Scientist: The target is a bacterial DUF4065 domain-containing protein.

Target sequence: MKKEFDKKIFKEMILYVAERCADKPNFGSTHLNKILHYTDFFWYGHTGESLSGETYLCAKHGQVPKHFEEVRDELVREGFLAMVEKRCVDYVQKRPTVLKKIELTALSQEQREFIDTIIVWLVDHTAGYVSDQVAHEDLAWKYLNPGDEIPYETVFFRRKKNLSAGEIEAAQAFIEAYEEKLKERPLAAV

Starting binder: MSKKEFKKMAYKMYDAILKIIKKAKKNGYKLTDEDLEELKSYFKYGLINFAIFMLKKEKKKKK

All structures and binding effects here are predicted from modelled interfaces, not measured.

What do the binder mutations Ala10→Asn, Ile20→Val, Lys40→Glu and Phe43→Ile do to affinity?

Colleague: They sharply reduce predicted affinity. Binder Ile20 originally rests against target Tyr143, and Phe43 against target Leu187. Shrinking both may loosen the fit, but this candidate has no reliable pose to examine, so the starting binder remains the working design.

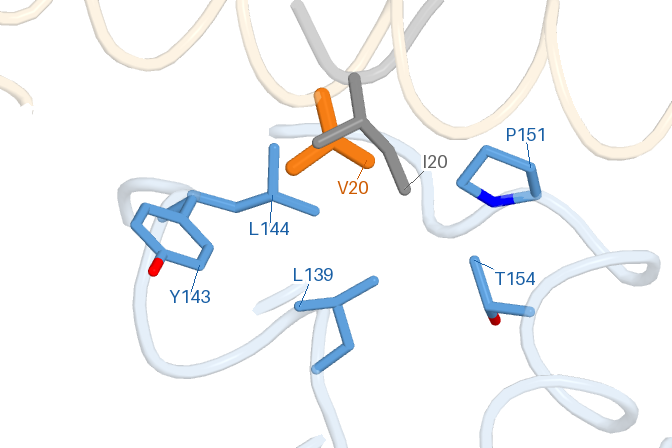
Ile20→Val near target Tyr143, with the old side chain gray, the new one orange and target residues blue. Dashes in these pictures mark polar contacts in a single prediction; the description keeps to bonds found in a majority of the models.

Scientist: Suppose we have Leu36→Tyr, Glu38→Asp, Leu39→Asn and Phe43→Glu. Is it a poorer binder?

Colleague: Yes, far poorer in the prediction, again without a trustworthy pose. Polar groups replace the hydrophobic side chains touching target Leu139, Tyr143 and Leu187, while the shorter Asp38 may struggle to reach target Lys142. Any of these could matter.

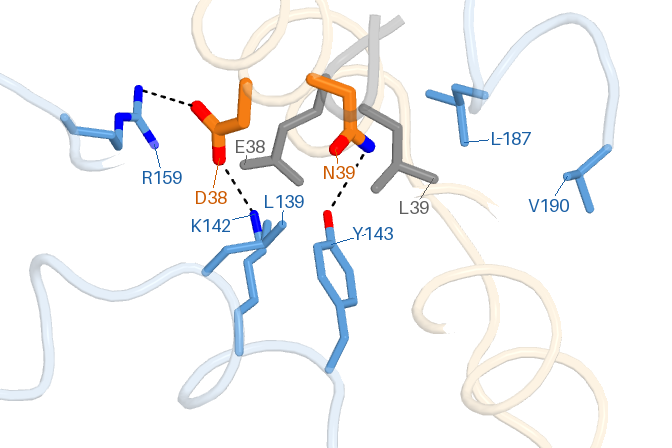
Leu39→Asn and Glu38→Asp near target Leu139, Lys142 and Tyr143.

Scientist: What would you expect from Phe6→Tyr, Asn27→Asp, Tyr45→Gln and Leu55→Trp?

Colleague: Probably much weaker binding. The pose shifts, and binder residue 6 keeps target Phe174 but loses Ile175 and Tyr178. Binder Asp27 puts a negative charge beside target Asp148, formerly a hydrogen-bond partner. Trp55 touches more of the target, apparently without compensating.

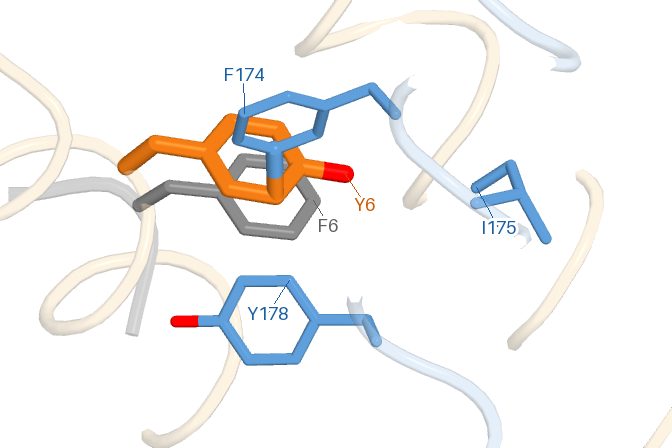
Phe6→Tyr near target Phe174, Ile175 and Tyr178.

Scientist: Does a candidate with Met13→Leu, Tyr29→Ile, Ile48→Leu and Phe53→His show enhanced affinity?

Colleague: No, predicted affinity is comparable, so none is kept. Binder Leu13 preserves the hydrophobic contact with target Phe156 and Phe157, and His53 still meets target His46. Leu48 settles against target Ile175, while Ile29 only grazes target Tyr143.

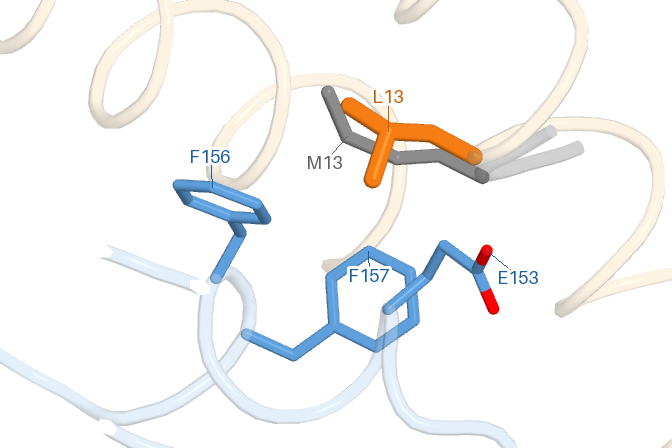
Met13→Leu near target Glu153, Phe156 and Phe157.

Scientist: What does Tyr29→Met do on its own?

Colleague: It raises predicted affinity, giving a new working design. Both side chains reach target Tyr143 from the loop between the binder's helices. Flexible methionine may fit that ring better, though the contacts don't settle why. Binder Tyr14 gains a hydrogen bond to target Arg185's backbone, but it does so in the previous candidate too.

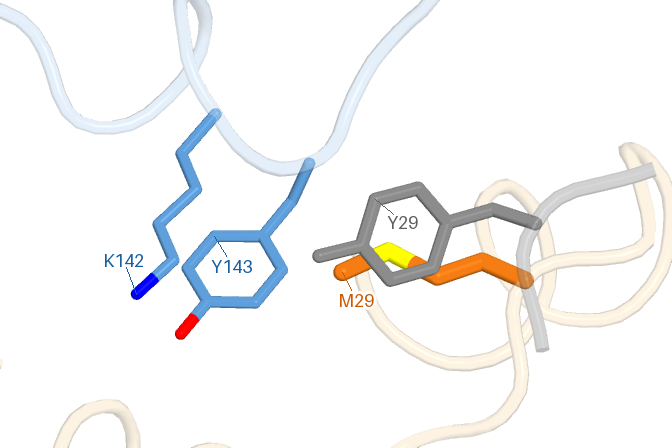
Tyr29→Met near target Lys142 and Tyr143.

Scientist: Suppose we add Glu38→Leu and Phe50→Met. Does binding suffer?

Colleague: Yes, badly, according to the model. Binder Glu38 forms a salt bridge with target Lys142 and a hydrogen bond with Tyr143; leucine touches both but can make neither bond. Met50 retains the contact with target Phe156, making position 38 the likelier cause.

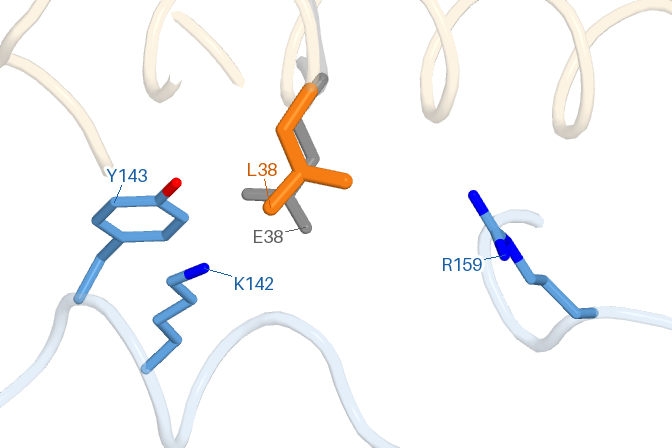
Glu38→Leu near target Lys142, Tyr143 and Arg159.

Scientist: What do you expect Ala10→Gly, Tyr11→Ala, Phe50→His and Ile52→Val to do?

Colleague: Probably nothing much, and the working design stands. The smaller residues at binder positions 10 and 11 largely lose touch with the target. However, His50 still lies against target Phe156, and Val52 keeps target Leu163 while trading Ala171 for Glu167.

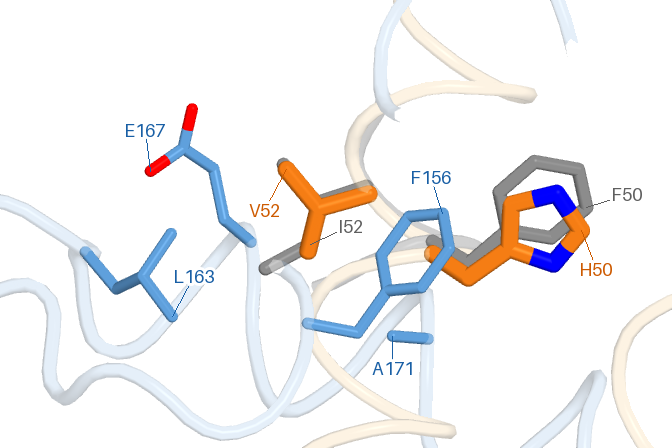
Ile52→Val and Phe50→His near target Phe156, Leu163, Glu167 and Ala171.

Scientist: Does Tyr45→Trp enhance affinity?

Colleague: No, it is predicted to be similar, and isn't adopted here. Tryptophan lies against target Arg159 as tyrosine does, but loses the hydrogen bond to it. The larger ring may offset that loss.

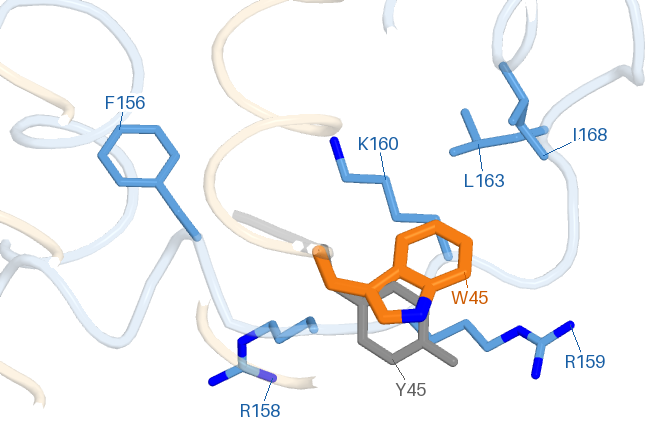
Tyr45→Trp near target Arg158, Arg159, Lys160 and Leu163.

Scientist: And what does Glu38→Trp do?

Colleague: It greatly reduces predicted affinity. The bonds to target Lys142 and Tyr143 disappear, and tryptophan finds no stable contact instead. This single mutation suggests that the binder depends on glutamate's charge and hydrogen bonding here.

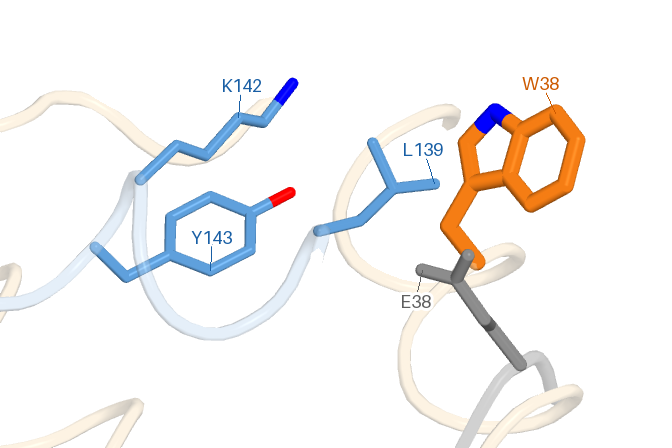
Glu38→Trp near target Leu139, Lys142 and Tyr143.

Scientist: With Lys7→Glu, Tyr11→Phe, Tyr42→Pro and Phe43→Leu, would the binder be poorer?

Colleague: Yes, the model makes it far poorer, despite a new salt bridge from binder Glu7 to target Lys181. Pro42 still touches target Leu139 and Phe157, but proline lacks a backbone NH and may disrupt the binder's second helix. Leu43 also loses phenylalanine's contact with target Leu182.

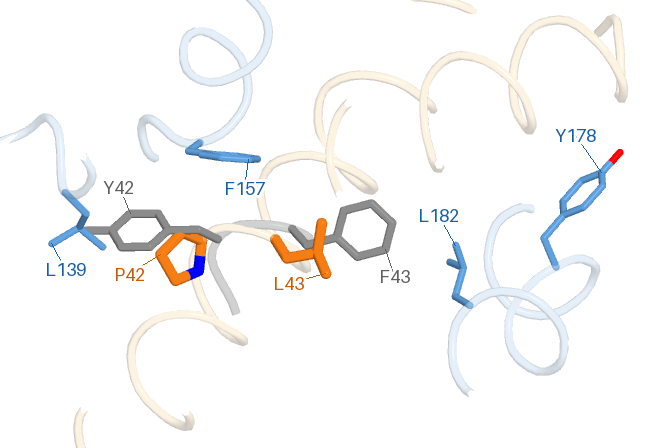
Tyr42→Pro and Phe43→Leu near target Leu139, Phe157, Tyr178 and Leu182.

Scientist: What would you expect of Tyr11→Asp, Ile21→Val, Tyr45→Trp and Phe53→His?

Colleague: Probably stronger binding, and all four enter the working design. Binder Tyr11 only brushes target Lys181, whereas aspartate hydrogen-bonds to target Tyr178 and pairs with Arg185. Trp45 spreads across target Arg159, Lys160 and Leu163, Val21 keeps target Val190, and His53 keeps target His46. Since Trp45 alone changes little, Asp11 is a plausible contributor, though it isn't isolated.

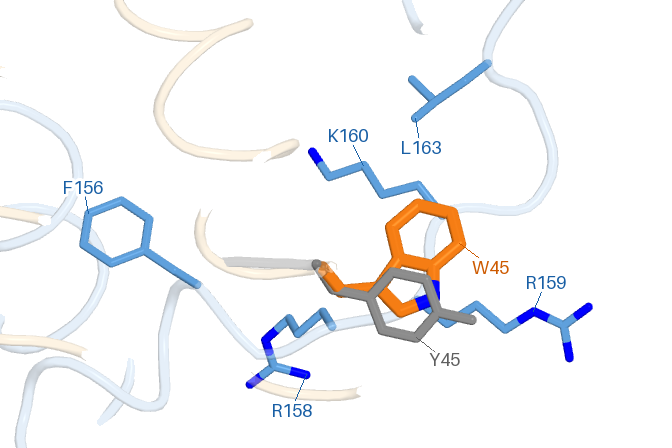
Tyr45→Trp near target Arg159, Lys160 and Leu163.

Scientist: Does Leu18→Met improve on that?

Colleague: No, computed affinity is comparable, so leucine stays. The side chain moves from target Val190 to Leu187, exchanging one hydrophobic contact for another.

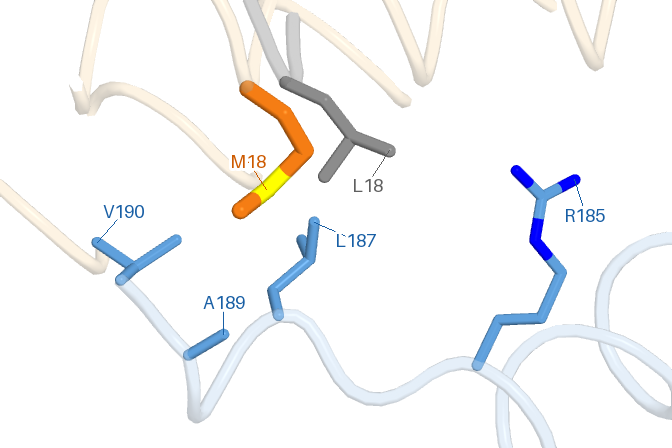
Leu18→Met near target Leu187 and Val190.

Scientist: What do Lys19→Tyr and Ser41→Glu do to affinity?

Colleague: They raise it in the prediction, and both are carried forward. Neither original residue has a lasting target contact. Binder Tyr19 now lies against target Glu149 and Pro151 and hydrogen-bonds to the Glu149 backbone, while Glu41 forms a salt bridge with target Arg159. Either or both may explain the gain, which comes despite binder Asp11 losing its bridge to target Arg185.

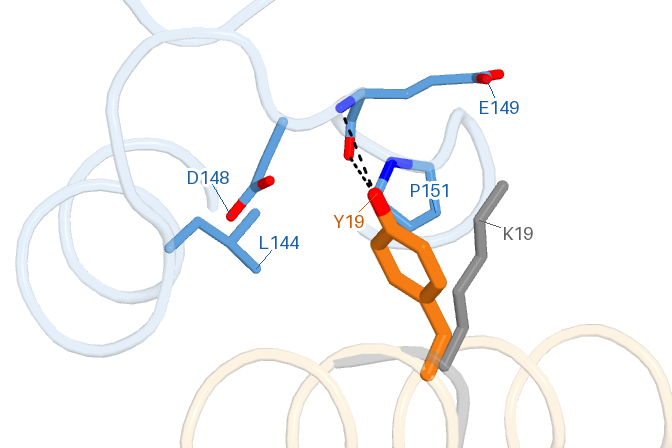
Lys19→Tyr near target Glu149 and Pro151.

Scientist: Suppose Met13→Leu, Asp35→Asn, Lys40→Glu and Lys56→Glu are present. Is binding poorer?

Colleague: No, it is modelled as about as good, and the working design is unchanged. Binder Asn35 gives up the salt bridge to target Lys142, while Glu56 removes a positive charge near target Lys160, so the effects may cancel. Leu13 and Glu40 keep their predecessors' partners.

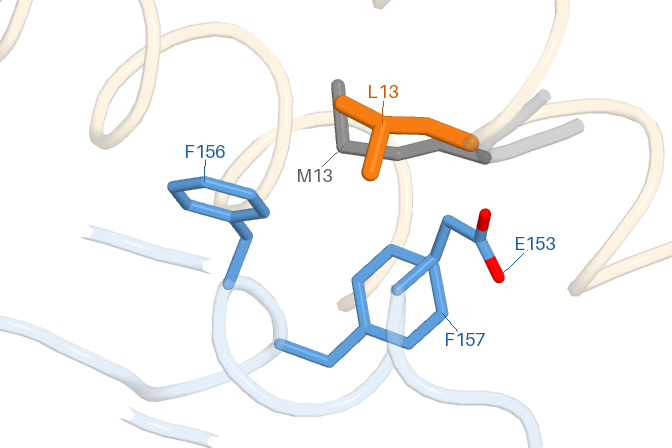
Met13→Leu near target Glu153, Phe156 and Phe157.

Scientist: What do you expect from Met13→Leu, Glu41→Ser, Tyr42→Glu and Asn49→Ile?

Colleague: Probably weaker binding. Binder Glu42 takes over the salt bridge to target Arg159 that position 41 loses, but lacks tyrosine's contacts with target Ala135 and Phe157. Ile49's side chain cannot make asparagine's hydrogen bonds to the backbone of target Phe156 and Arg158. Leu13 keeps its contacts and seems less likely to be responsible.

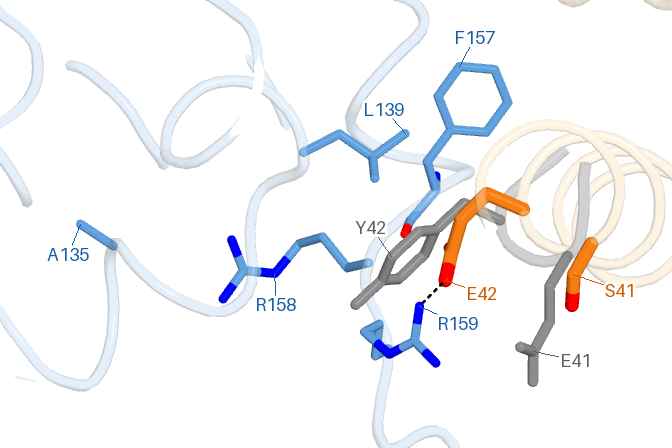
Tyr42→Glu and Glu41→Ser near target Ala135, Leu139, Phe157 and Arg159.

Scientist: Is affinity enhanced with Met13→Leu, Tyr14→Phe, Asp35→Asn and Leu39→Ile?

Colleague: No, the prediction is comparable, so these are set aside. Binder Phe14 loses the hydrogen bond to target Arg185's backbone but still touches Leu182 and Leu187, suggesting that the ring matters more than the hydroxyl. Asn35 and Ile39 both stay against target Tyr143.

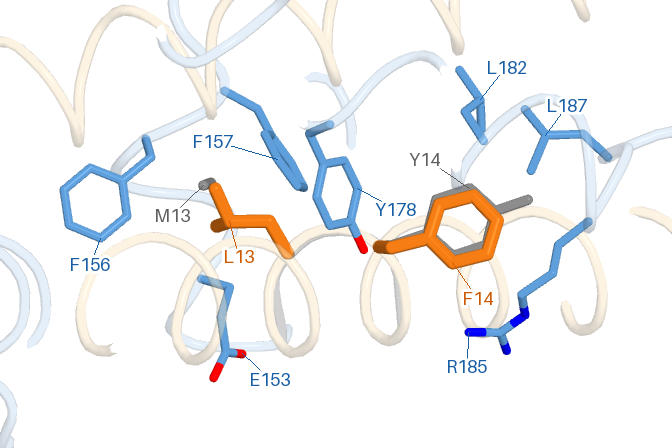
Tyr14→Phe and Met13→Leu near target Phe156, Phe157, Leu182 and Leu187.

Scientist: What does Asn49→Tyr do?

Colleague: It reduces predicted affinity. Tyrosine hydrogen-bonds to the backbone of target Arg159 and Lys161, replacing asparagine's bonds at Phe156 and Arg158. As with isoleucine, the original pair is lost, which suggests that the compact amide suits this stretch of backbone.

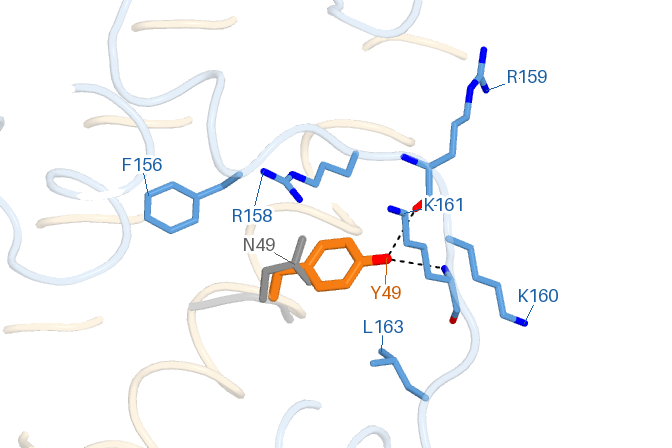
Asn49→Tyr near target Phe156, Arg158, Arg159 and Lys161.

Scientist: With Asp35→Glu, would it bind more poorly?

Colleague: No, about equally well in the model, so aspartate stays. The longer side chain touches target Lys142 and Tyr143 but loses the salt bridge and hydrogen bond. Together with the Asn35 candidates, this suggests those bonds are dispensable at binder position 35.

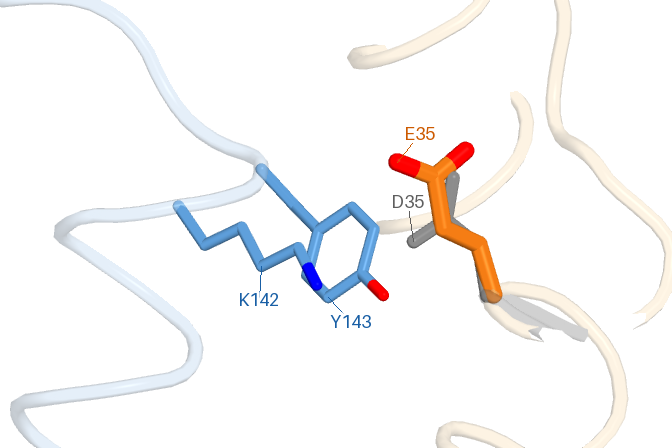
Asp35→Glu near target Lys142 and Tyr143.

Scientist: Which design is best overall?

Colleague: The one combining Tyr11→Asp, Lys19→Tyr, Ile21→Val, Tyr29→Met, Ser41→Glu, Tyr45→Trp and Phe53→His. It has a confidently modelled interface and is predicted to bind far better than the starting binder.

Final binder: MSKKEFKKMADKMYDAILYIVKKAKKNGMKLTDEDLEELKEYFKWGLINFAIHMLKKEKKKKK

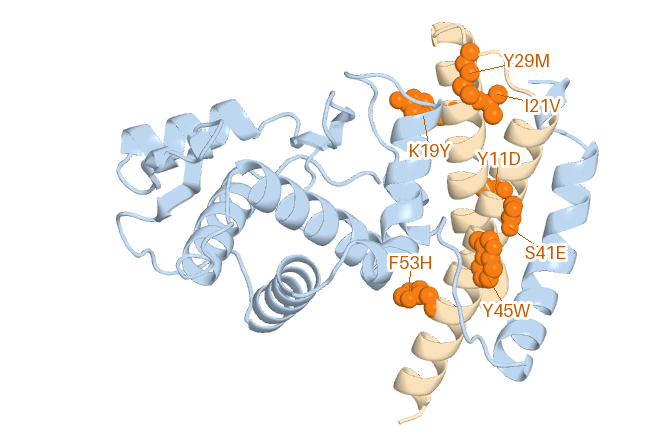
The final complex, with the target pale blue, the binder pale orange and side chains that differ from the start as orange spheres.

Scientist: So what does this target want from a binder?

Colleague: The predictions favor hydrophobic coverage secured by well-placed polar bonds. The clearest preferences are binder Glu38 for target Lys142 and Tyr143, Asn49 for the target backbone at Phe156 and Arg158, and Met29 against target Tyr143.

Combined mutations give less certain support for rings at binder positions 14, 42 and 43, with methionine or leucine at 13, facing target Phe156, Phe157, Leu139, Leu182 and Leu187. They also favor binder Tyr19 beside target Pro151, and acids at 11 and 41, which pair with target Lys181 and Arg159 in the final model. Binder positions 18 and 35 tolerate conservative changes.

The predictions argue against hydrophobic replacements for binder Glu38 or bulkier ones for Asn49 and, more tentatively, against proline within the second helix, polar residues at 39 and 43, or an acid beside target Asp148.